# Side-chain substitutions in a minibinder against BIRC5

The target was baculoviral IAP repeat-containing protein 5 (BIRC5) from Aculeata, possibly a single domain of it.

Target sequence: MIMDLLPDHDSTFWKTGRLKTFEDWPFQSSDNSCNPEKMAAAGFFTVGGKEEPDLVECFICSKQLDGWDPEDDPWNEHIKHQSNCPFINLGKPDETLWTVSELFNLFKKYTVKECTRELNKAITTAKEESIRLVEEIPHIYMELRKNITNQS

Starting binder, a 91-residue miniprotein: MSIALIIFKRTLKRLKKFFKKYGGKFSKEERKEFLSLQIDWLKEIKDESEDDDTFTPEDAAEVKEIMKAMEKLLSSDDIDLESLLKLFDKV

In silico complex, binder last:
């Protein structure tokens, strides 16, 4: 049953989607306590790119952690640094064990987080475009004024 | 349209894909529980709308209409998957 509930491997809502973000993760060995499988199971996915390859974020609580040691246990680090995370409080890292209510509650929180992030990016982009347009106006104005006044 | 209502509609659209594929594996009781959770969320949106400058009279009418449709389906004797998916299409 639960395997039928994991069709979208691209979404960070699912463990398999989070796992895909660990391509450049520094601690790839299965001997590492913080290997990609364990990191994804603890709710983490990478967000730092090549500049910060060990920077991760929780798909629910948005807590960001870095400075990983290969002996770190991701689940215990998550509890230690964000004990009030709804995903941690659920205590079910195995998605196949989620009830309908548990699935919906987490999916609601995930969707709110994702939409809020997208909205904030759109607002930031619009502000940057407005600033660039305002900065161009003096140059355009001075060129127009120079051309108009040349005959007087 | 208010940001809260946009997020609600987007969430239901994503869940529609999920239920279309897997909804036949949920019991009648699980479908009722899911529907109750949606109604509760819409009540939260309505209650918080007094502090939301983006919430319009049109949003209020839409929330009321969606809640009415969901409550009607919840009160029915058998909440089948097809009726639930049809409701998602109207949201």
């Amino acid at each position: 049953m639960i395997m039928d509930l994991l069709p979208d491997h691209d979404s960070t809502f699912w463990k398999t989607g989070r796992l895909k973000t660990f391509e450049d993760w520094p601690f790839q060995s299965s001997d590492n306590s913080c290997n990609p499988e364990k990191m994804a199971a603890a709710g983490f996915f990478t967000v730092g790119g090549k500049e910060e390859p060990d920077l991760v974020e929780c798909f629910i609580c948005s807590k960001q952690l870095d400075g990983w040691d290969p002996e770190d246990d991701p689940w215990n680090e998550h509890i230690k640094h964000q004990s009030n995370c709804p995903f941690i409080n659920l205590g079910k890292p195995d998605e196949t064990l989620w009830t309908v209510s548990e699935l919906f509650n987490l999916f609601k929180k995930y969707t709110v987080k994702e939409c809020t992030r997208e909205l904030n990016k759109a607002i930031t982009t619009a502000k940057e475009e407005s600033i660039r347009l305002v900065e161009e106006i003096p140059h355009i104005y001075m060129e127009l004024r120079k051309n108009i006044t040349n005959q007087s | 349209m208010s940001i809260a209502l946009i997020i609600f509609k987007r969430t239901l659209k994503r869940l529609k894909k999920f239920f279309k594929k897997y909804g036949g594996k949920f019991s009648k009781e699980e479908r009722k529980e899911f529907l109750s959770l949606q109604i509760d969320w819409l009540k939260e949106i309505k209650d918080e709308s007094e502090d939301d400058d983006t919430f319009t009279p049109e949003d209020a009418a839409e929330v009321k209409e969606i809640m009415k449709a969901m409550e009607k389906l919840l009160s029915s004797d058998d909440i089948d998957l097809e009726s639930l998916l049809k409701l998602f299409d109207k949201v």

The site comprised a helical face of the target, from V100 to L119, and N-terminal residues between D4 and W14. All structures and outcomes here are model predictions, untested by experiment. Each mutant was made from the best binder so far, called the parent.

## 1. I3F

Binder I3, in helix 1, only grazed target L119. In the I3F mutant, binding was predicted to be about as strong as in the parent, which was retained. F3 reached target C115 and L119, but binder K25 lost contact with target D4, possibly offsetting the gain.

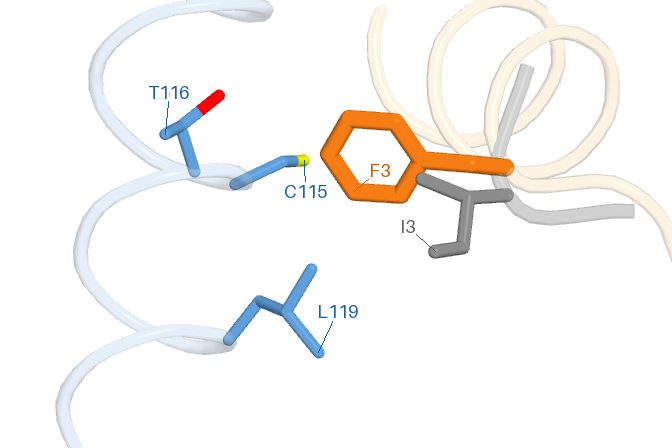
I3F beside target C115, T116 and L119, with the old side chain gray, the new one orange and target residues blue. Each close-up shows one of several predicted models, with close polar atoms joined by dashes; the text counts only contacts that most of the models share.

## 2. I6M + I7V + K21E + Y22K

In binder helix 1, I7 touched target V112 and C115, Y22 lay against target D4, L5 and P7, and I6 and K21 had no stable partners. The predicted outcome was an improvement, and this mutant became the parent. V7 kept the same partners, while M6, E21 and K22 made no lasting contact. Binder R10 gained target T111, but other contacts disappeared, leaving the improvement unexplained.

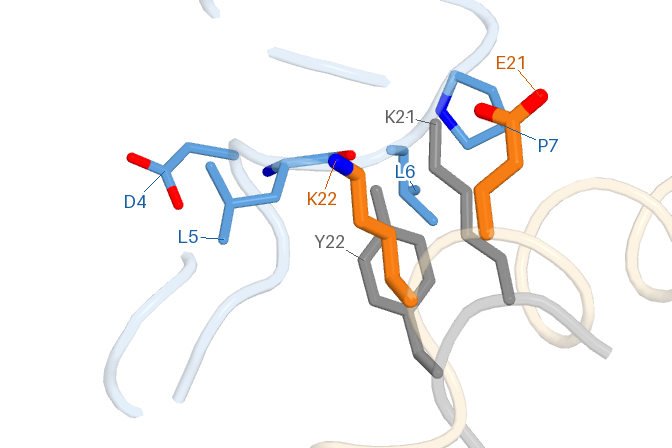
Y22K and K21E near target D4, L5, L6 and P7.

## 3. R10K + K25R + F26I + L37F

Binder R10 touched target T111 and C115 and formed a salt bridge with E118. Binder K25 was free, loop residue F26 brushed target L103, and L37 in helix 2 met target S101 and F104. The substitutions left the predicted hold far looser, with no reliable docking. Shortening R10 or crowding position 37 might have contributed, but neither was isolated.

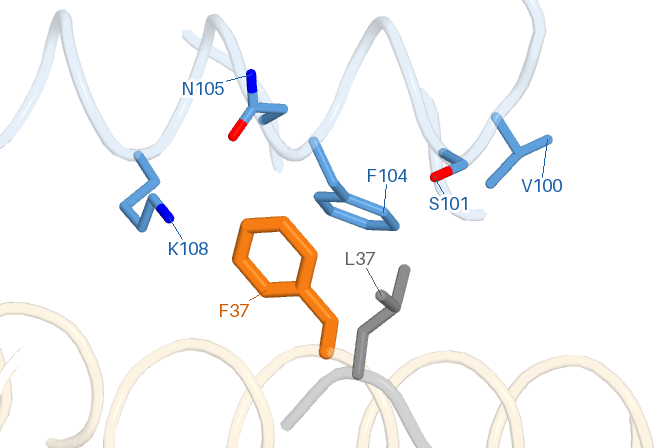
L37F among target V100, S101, F104, N105 and K108.

## 4. E44Y

Binder E44, in helix 2, formed a salt bridge with target K108. In this mutant, predicted binding was far weaker than in the parent. No trustworthy complex emerged. Tyrosine removed the negative charge and added bulk, and either could have been responsible.

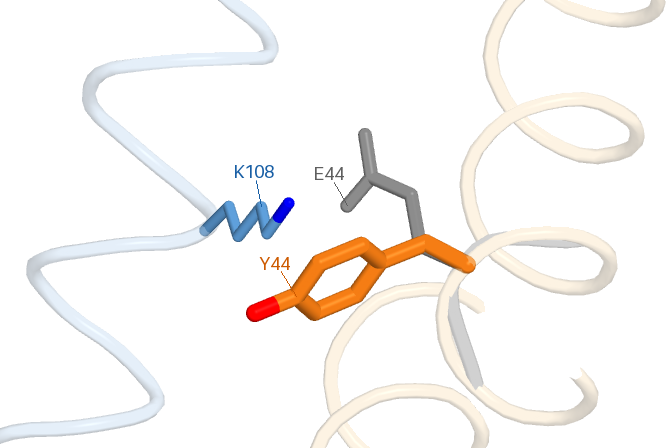
E44Y near target K108, overlaid on the parent's pose.

## 5. I3Y + K25F + E30Y + E33M

Binder I3 skimmed target L119, and K25 had no steady partner. In helix 2, E30 rested on target V100 and E33 just reached target S101. The predicted outcome was a steep decline. The binder's placement became uncertain, so no contacts pointed to a cause.

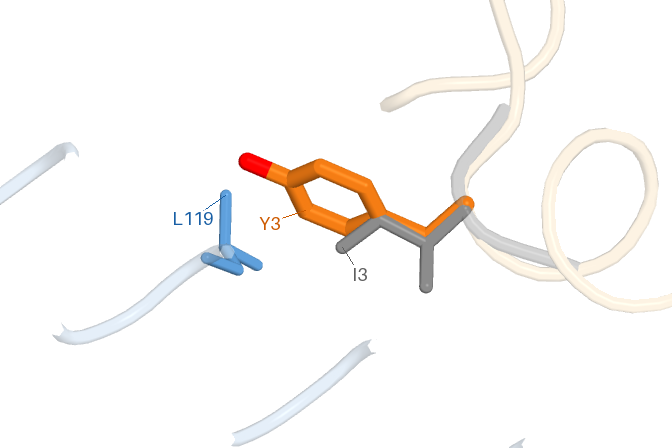
I3Y near target L119, overlaid on the parent's pose.

## 6. I3F + Q38M

Binder I3 still had only slight contact with target L119, while Q38 in helix 2 leaned on target F104. The pair tightened the predicted hold and was carried forward. F3 lay on target C115 and T116, and M38 stayed on F104. Methionine plausibly suited that aromatic ring better than a polar amide did. I3F alone had been neutral, but in a different parent, so the credit could not be divided.

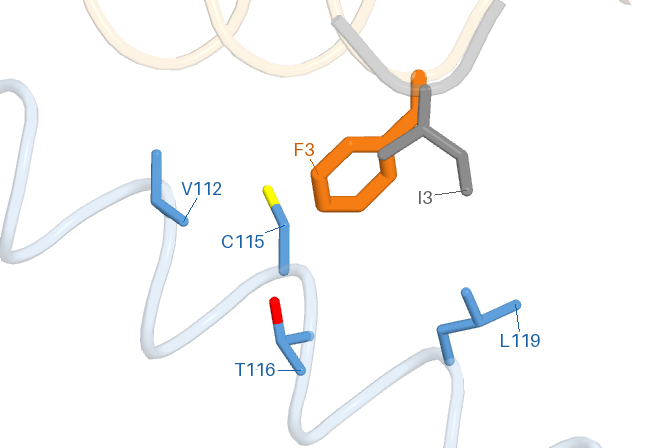
I3F beside target V112, C115, T116 and L119.

## 7. L15M

Binder L15, in helix 1, sat against target F104 and F107. With methionine, predicted binding roughly matched the parent's, and leucine stayed. M15 additionally reached target L103, but binder F18 lost target W14, and binder E33 and F34 lost V100. The longer side chain seemed to redistribute packing without improving it.

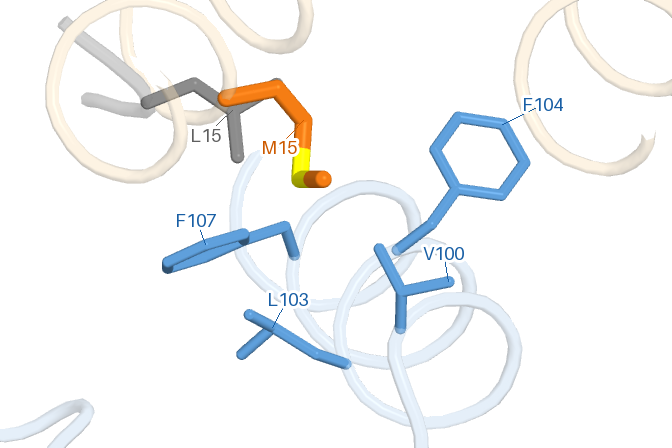
L15M among target V100, L103, F104 and F107.

## 8. M6Y + T11E + K17M + E44I

Binder M6 touched target C115, T11 hydrogen-bonded to target T111, K17 grazed target P7, D8 and H9, and E44 paired with target K108. The predicted outcome was a large decline, without a dependable binding mode. Losing E44 again fitted the E44Y result, although a charge at position 11, close to the target's nonpolar face, could also have been costly.

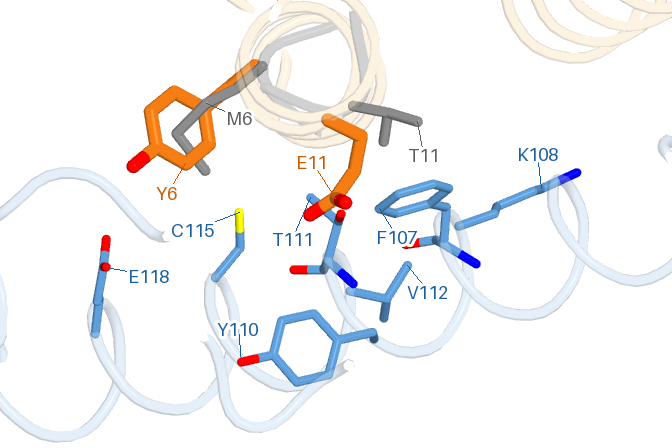
T11E and M6Y near target F107, T111 and C115, overlaid on the parent's pose.

## 9. F3H + M38Y

Binder F3 covered target C115 and T116, and M38 touched target F104. The substitutions loosened the predicted hold greatly, and no convincing arrangement was found. Both introduced polar groups at largely nonpolar contacts, a possible cause, though neither was tried alone.

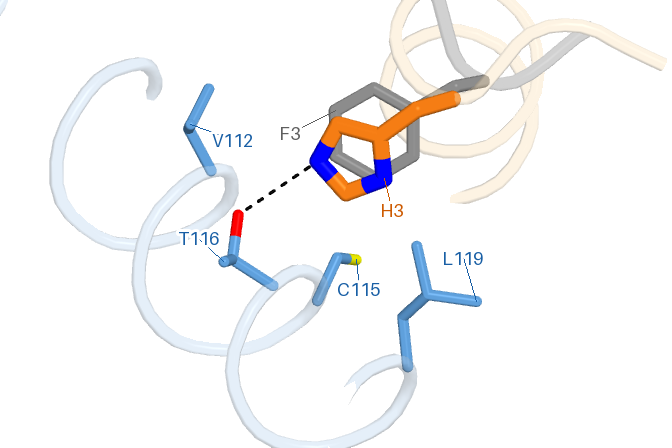
F3H beside target V112, C115, T116 and L119.

## 10. R14M + L15V

Binder R14, in helix 1, lay along target F107 and Y110, with a hydrogen bond to T111 and a salt bridge to E114. Its neighbor L15 touched target F104 and F107. This mutant was predicted to bind more strongly and became the parent. M14 gave up the polar bonds but contacted target F13, F107 and Y110, while V15 kept only F107. The aromatic cluster may have preferred an uncharged partner, but the smaller valine could also have helped.

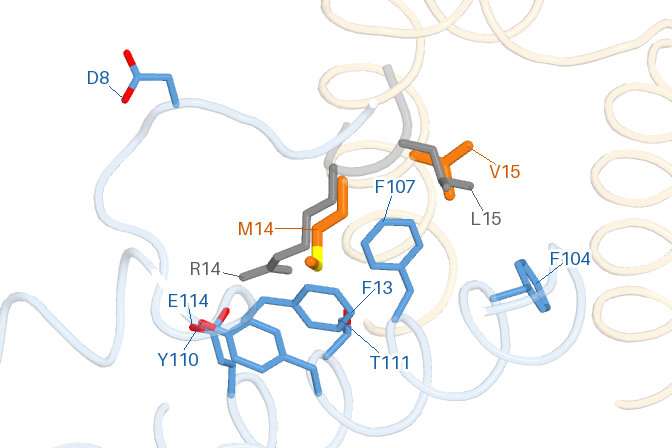
R14M and L15V near target F13, F104, F107, Y110, T111 and E114.

## 11. E33A + F34E

In binder helix 2, E33 touched target V100, and F34 met target V100 and F104. The predicted outcome was a severe decline, with no credible docking. Burying glutamate against a hydrophobic patch was a likely penalty, though E33A was not separately examined.

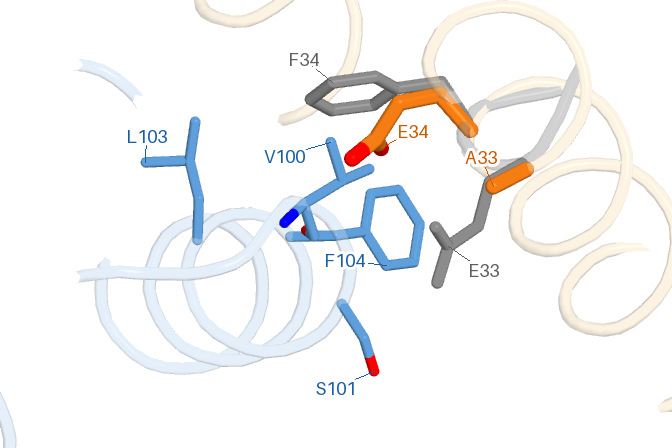
F34E and E33A near target V100, S101, L103 and F104, overlaid on the parent's pose.

## 12. L37D

Binder L37 rested against target F104. Aspartate left the predicted hold looser, and the parent stood. D37 still touched F104, and binder E33 gained a hydrogen bond to target S101. That apparently did not repay the cost of stripping water from a carboxylate beside an aromatic ring.

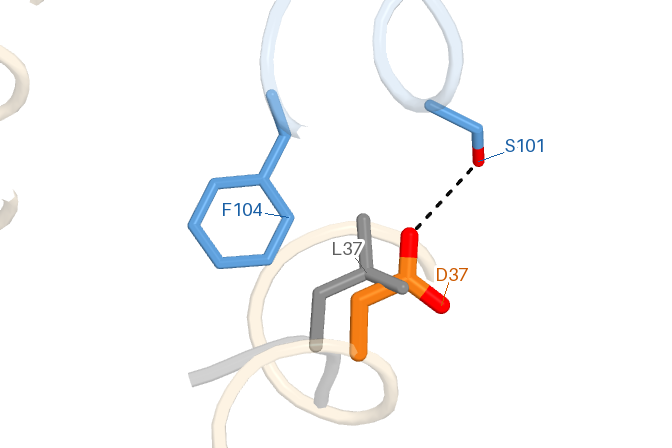
L37D beside target S101 and F104.

## 13. T11K + K22W + F34T + M38W

Binder T11 touched target F107 and hydrogen-bonded to T111. Binder K22 now contacted target L5 and L6, bonding to the L6 backbone. Binder F34 met target V100 and F104, and M38 shared F104. Predicted binding was far weaker than in the parent, and the pose was unresolved. Lost hydrogen bonds or poorer packing around F104 were plausible causes that could not be separated.

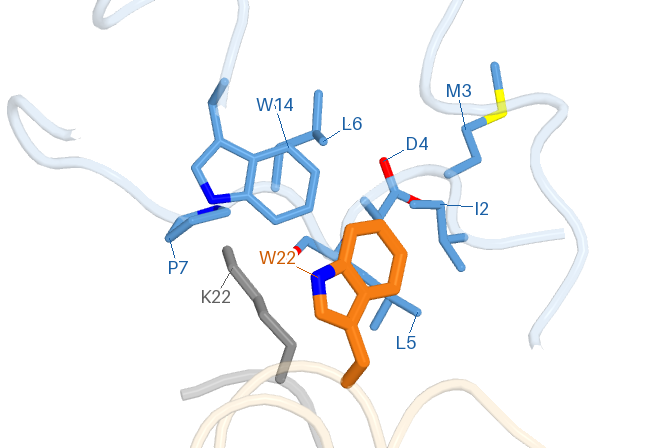
K22W near target D4, L5, L6, P7 and W14, overlaid on the parent's pose.

## 14. K25F + E30Y

Binder K25 touched target L5, and E30 touched target V100. The predicted outcome was essentially no change, so the pair was not kept. Both rings retained the old partners, suggesting tolerant positions. This shifted suspicion for mutant 5 toward I3Y or E33M, although the parents differed.

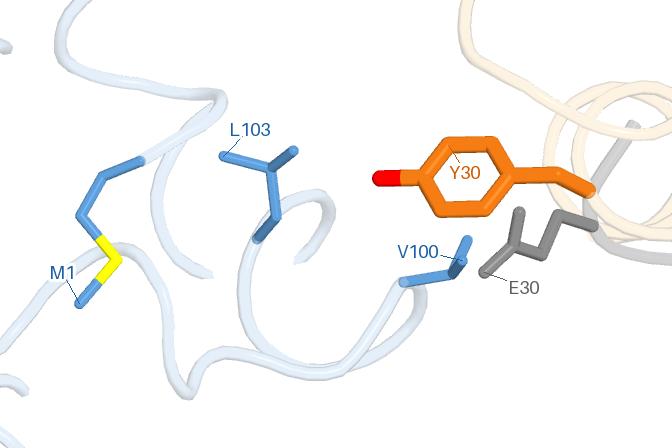
E30Y near target M1, V100 and L103.

## 15. F34L

Binder F34 lay against target V100 and F104. Leucine tightened the predicted hold, and the mutant replaced the parent. L34 touched only F104, while binder V15 gained contact with that same ring. A smaller, still hydrophobic side chain may have let both helices settle around it.

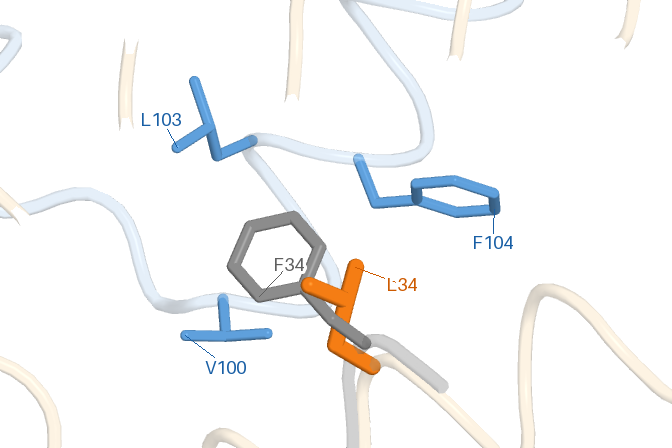
F34L beside target V100, L103 and F104.

## What the target wants from a binder

Mutant 15 was the best overall, with a confidently modelled interface and far better predicted binding than the start. It carried I3F + I6M + I7V + R14M + L15V + K21E + Y22K + F34L + Q38M.

Final binder: MSFALMVFKRTLKMVKKFFKEKGGKFSKEERKELLSLMIDWLKEIKDESEDDDTFTPEDAAEVKEIMKAMEKLLSSDDIDLESLLKLFDKV

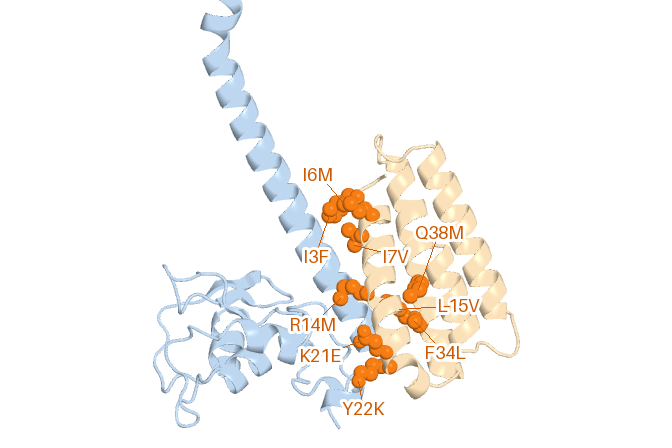
The final complex, with the target pale blue, the binder pale orange and side chains differing from the start as orange spheres.

The predictions favored nonpolar coverage of the target helix. Binder V15, L34, L37, M38 and W41 surrounded target F104, and binder M14 and F18 joined F107 to the N-terminal aromatics F13 and W14. Binder F3 and V7 covered the region around target C115. Extra bulk was not reliably useful: leucine outperformed phenylalanine at position 34, and aromatics at 25 and 30 added nothing.

The favored design also kept polar links from binder R10 to target E118, T11 to target T111, and K22 to the target's N-terminal backbone, though none was tested alone. Binder E44 appeared worth keeping, since both mutants replacing it fared far worse, even though its salt bridge to target K108 was not among the final contacts.

The predictions argued against charge facing target F104, most directly at binder position 37 and probably at 34. Charged residues at 11, polar rings at 3 and large aromatics at 38 were also disfavored, but only in combination with other substitutions.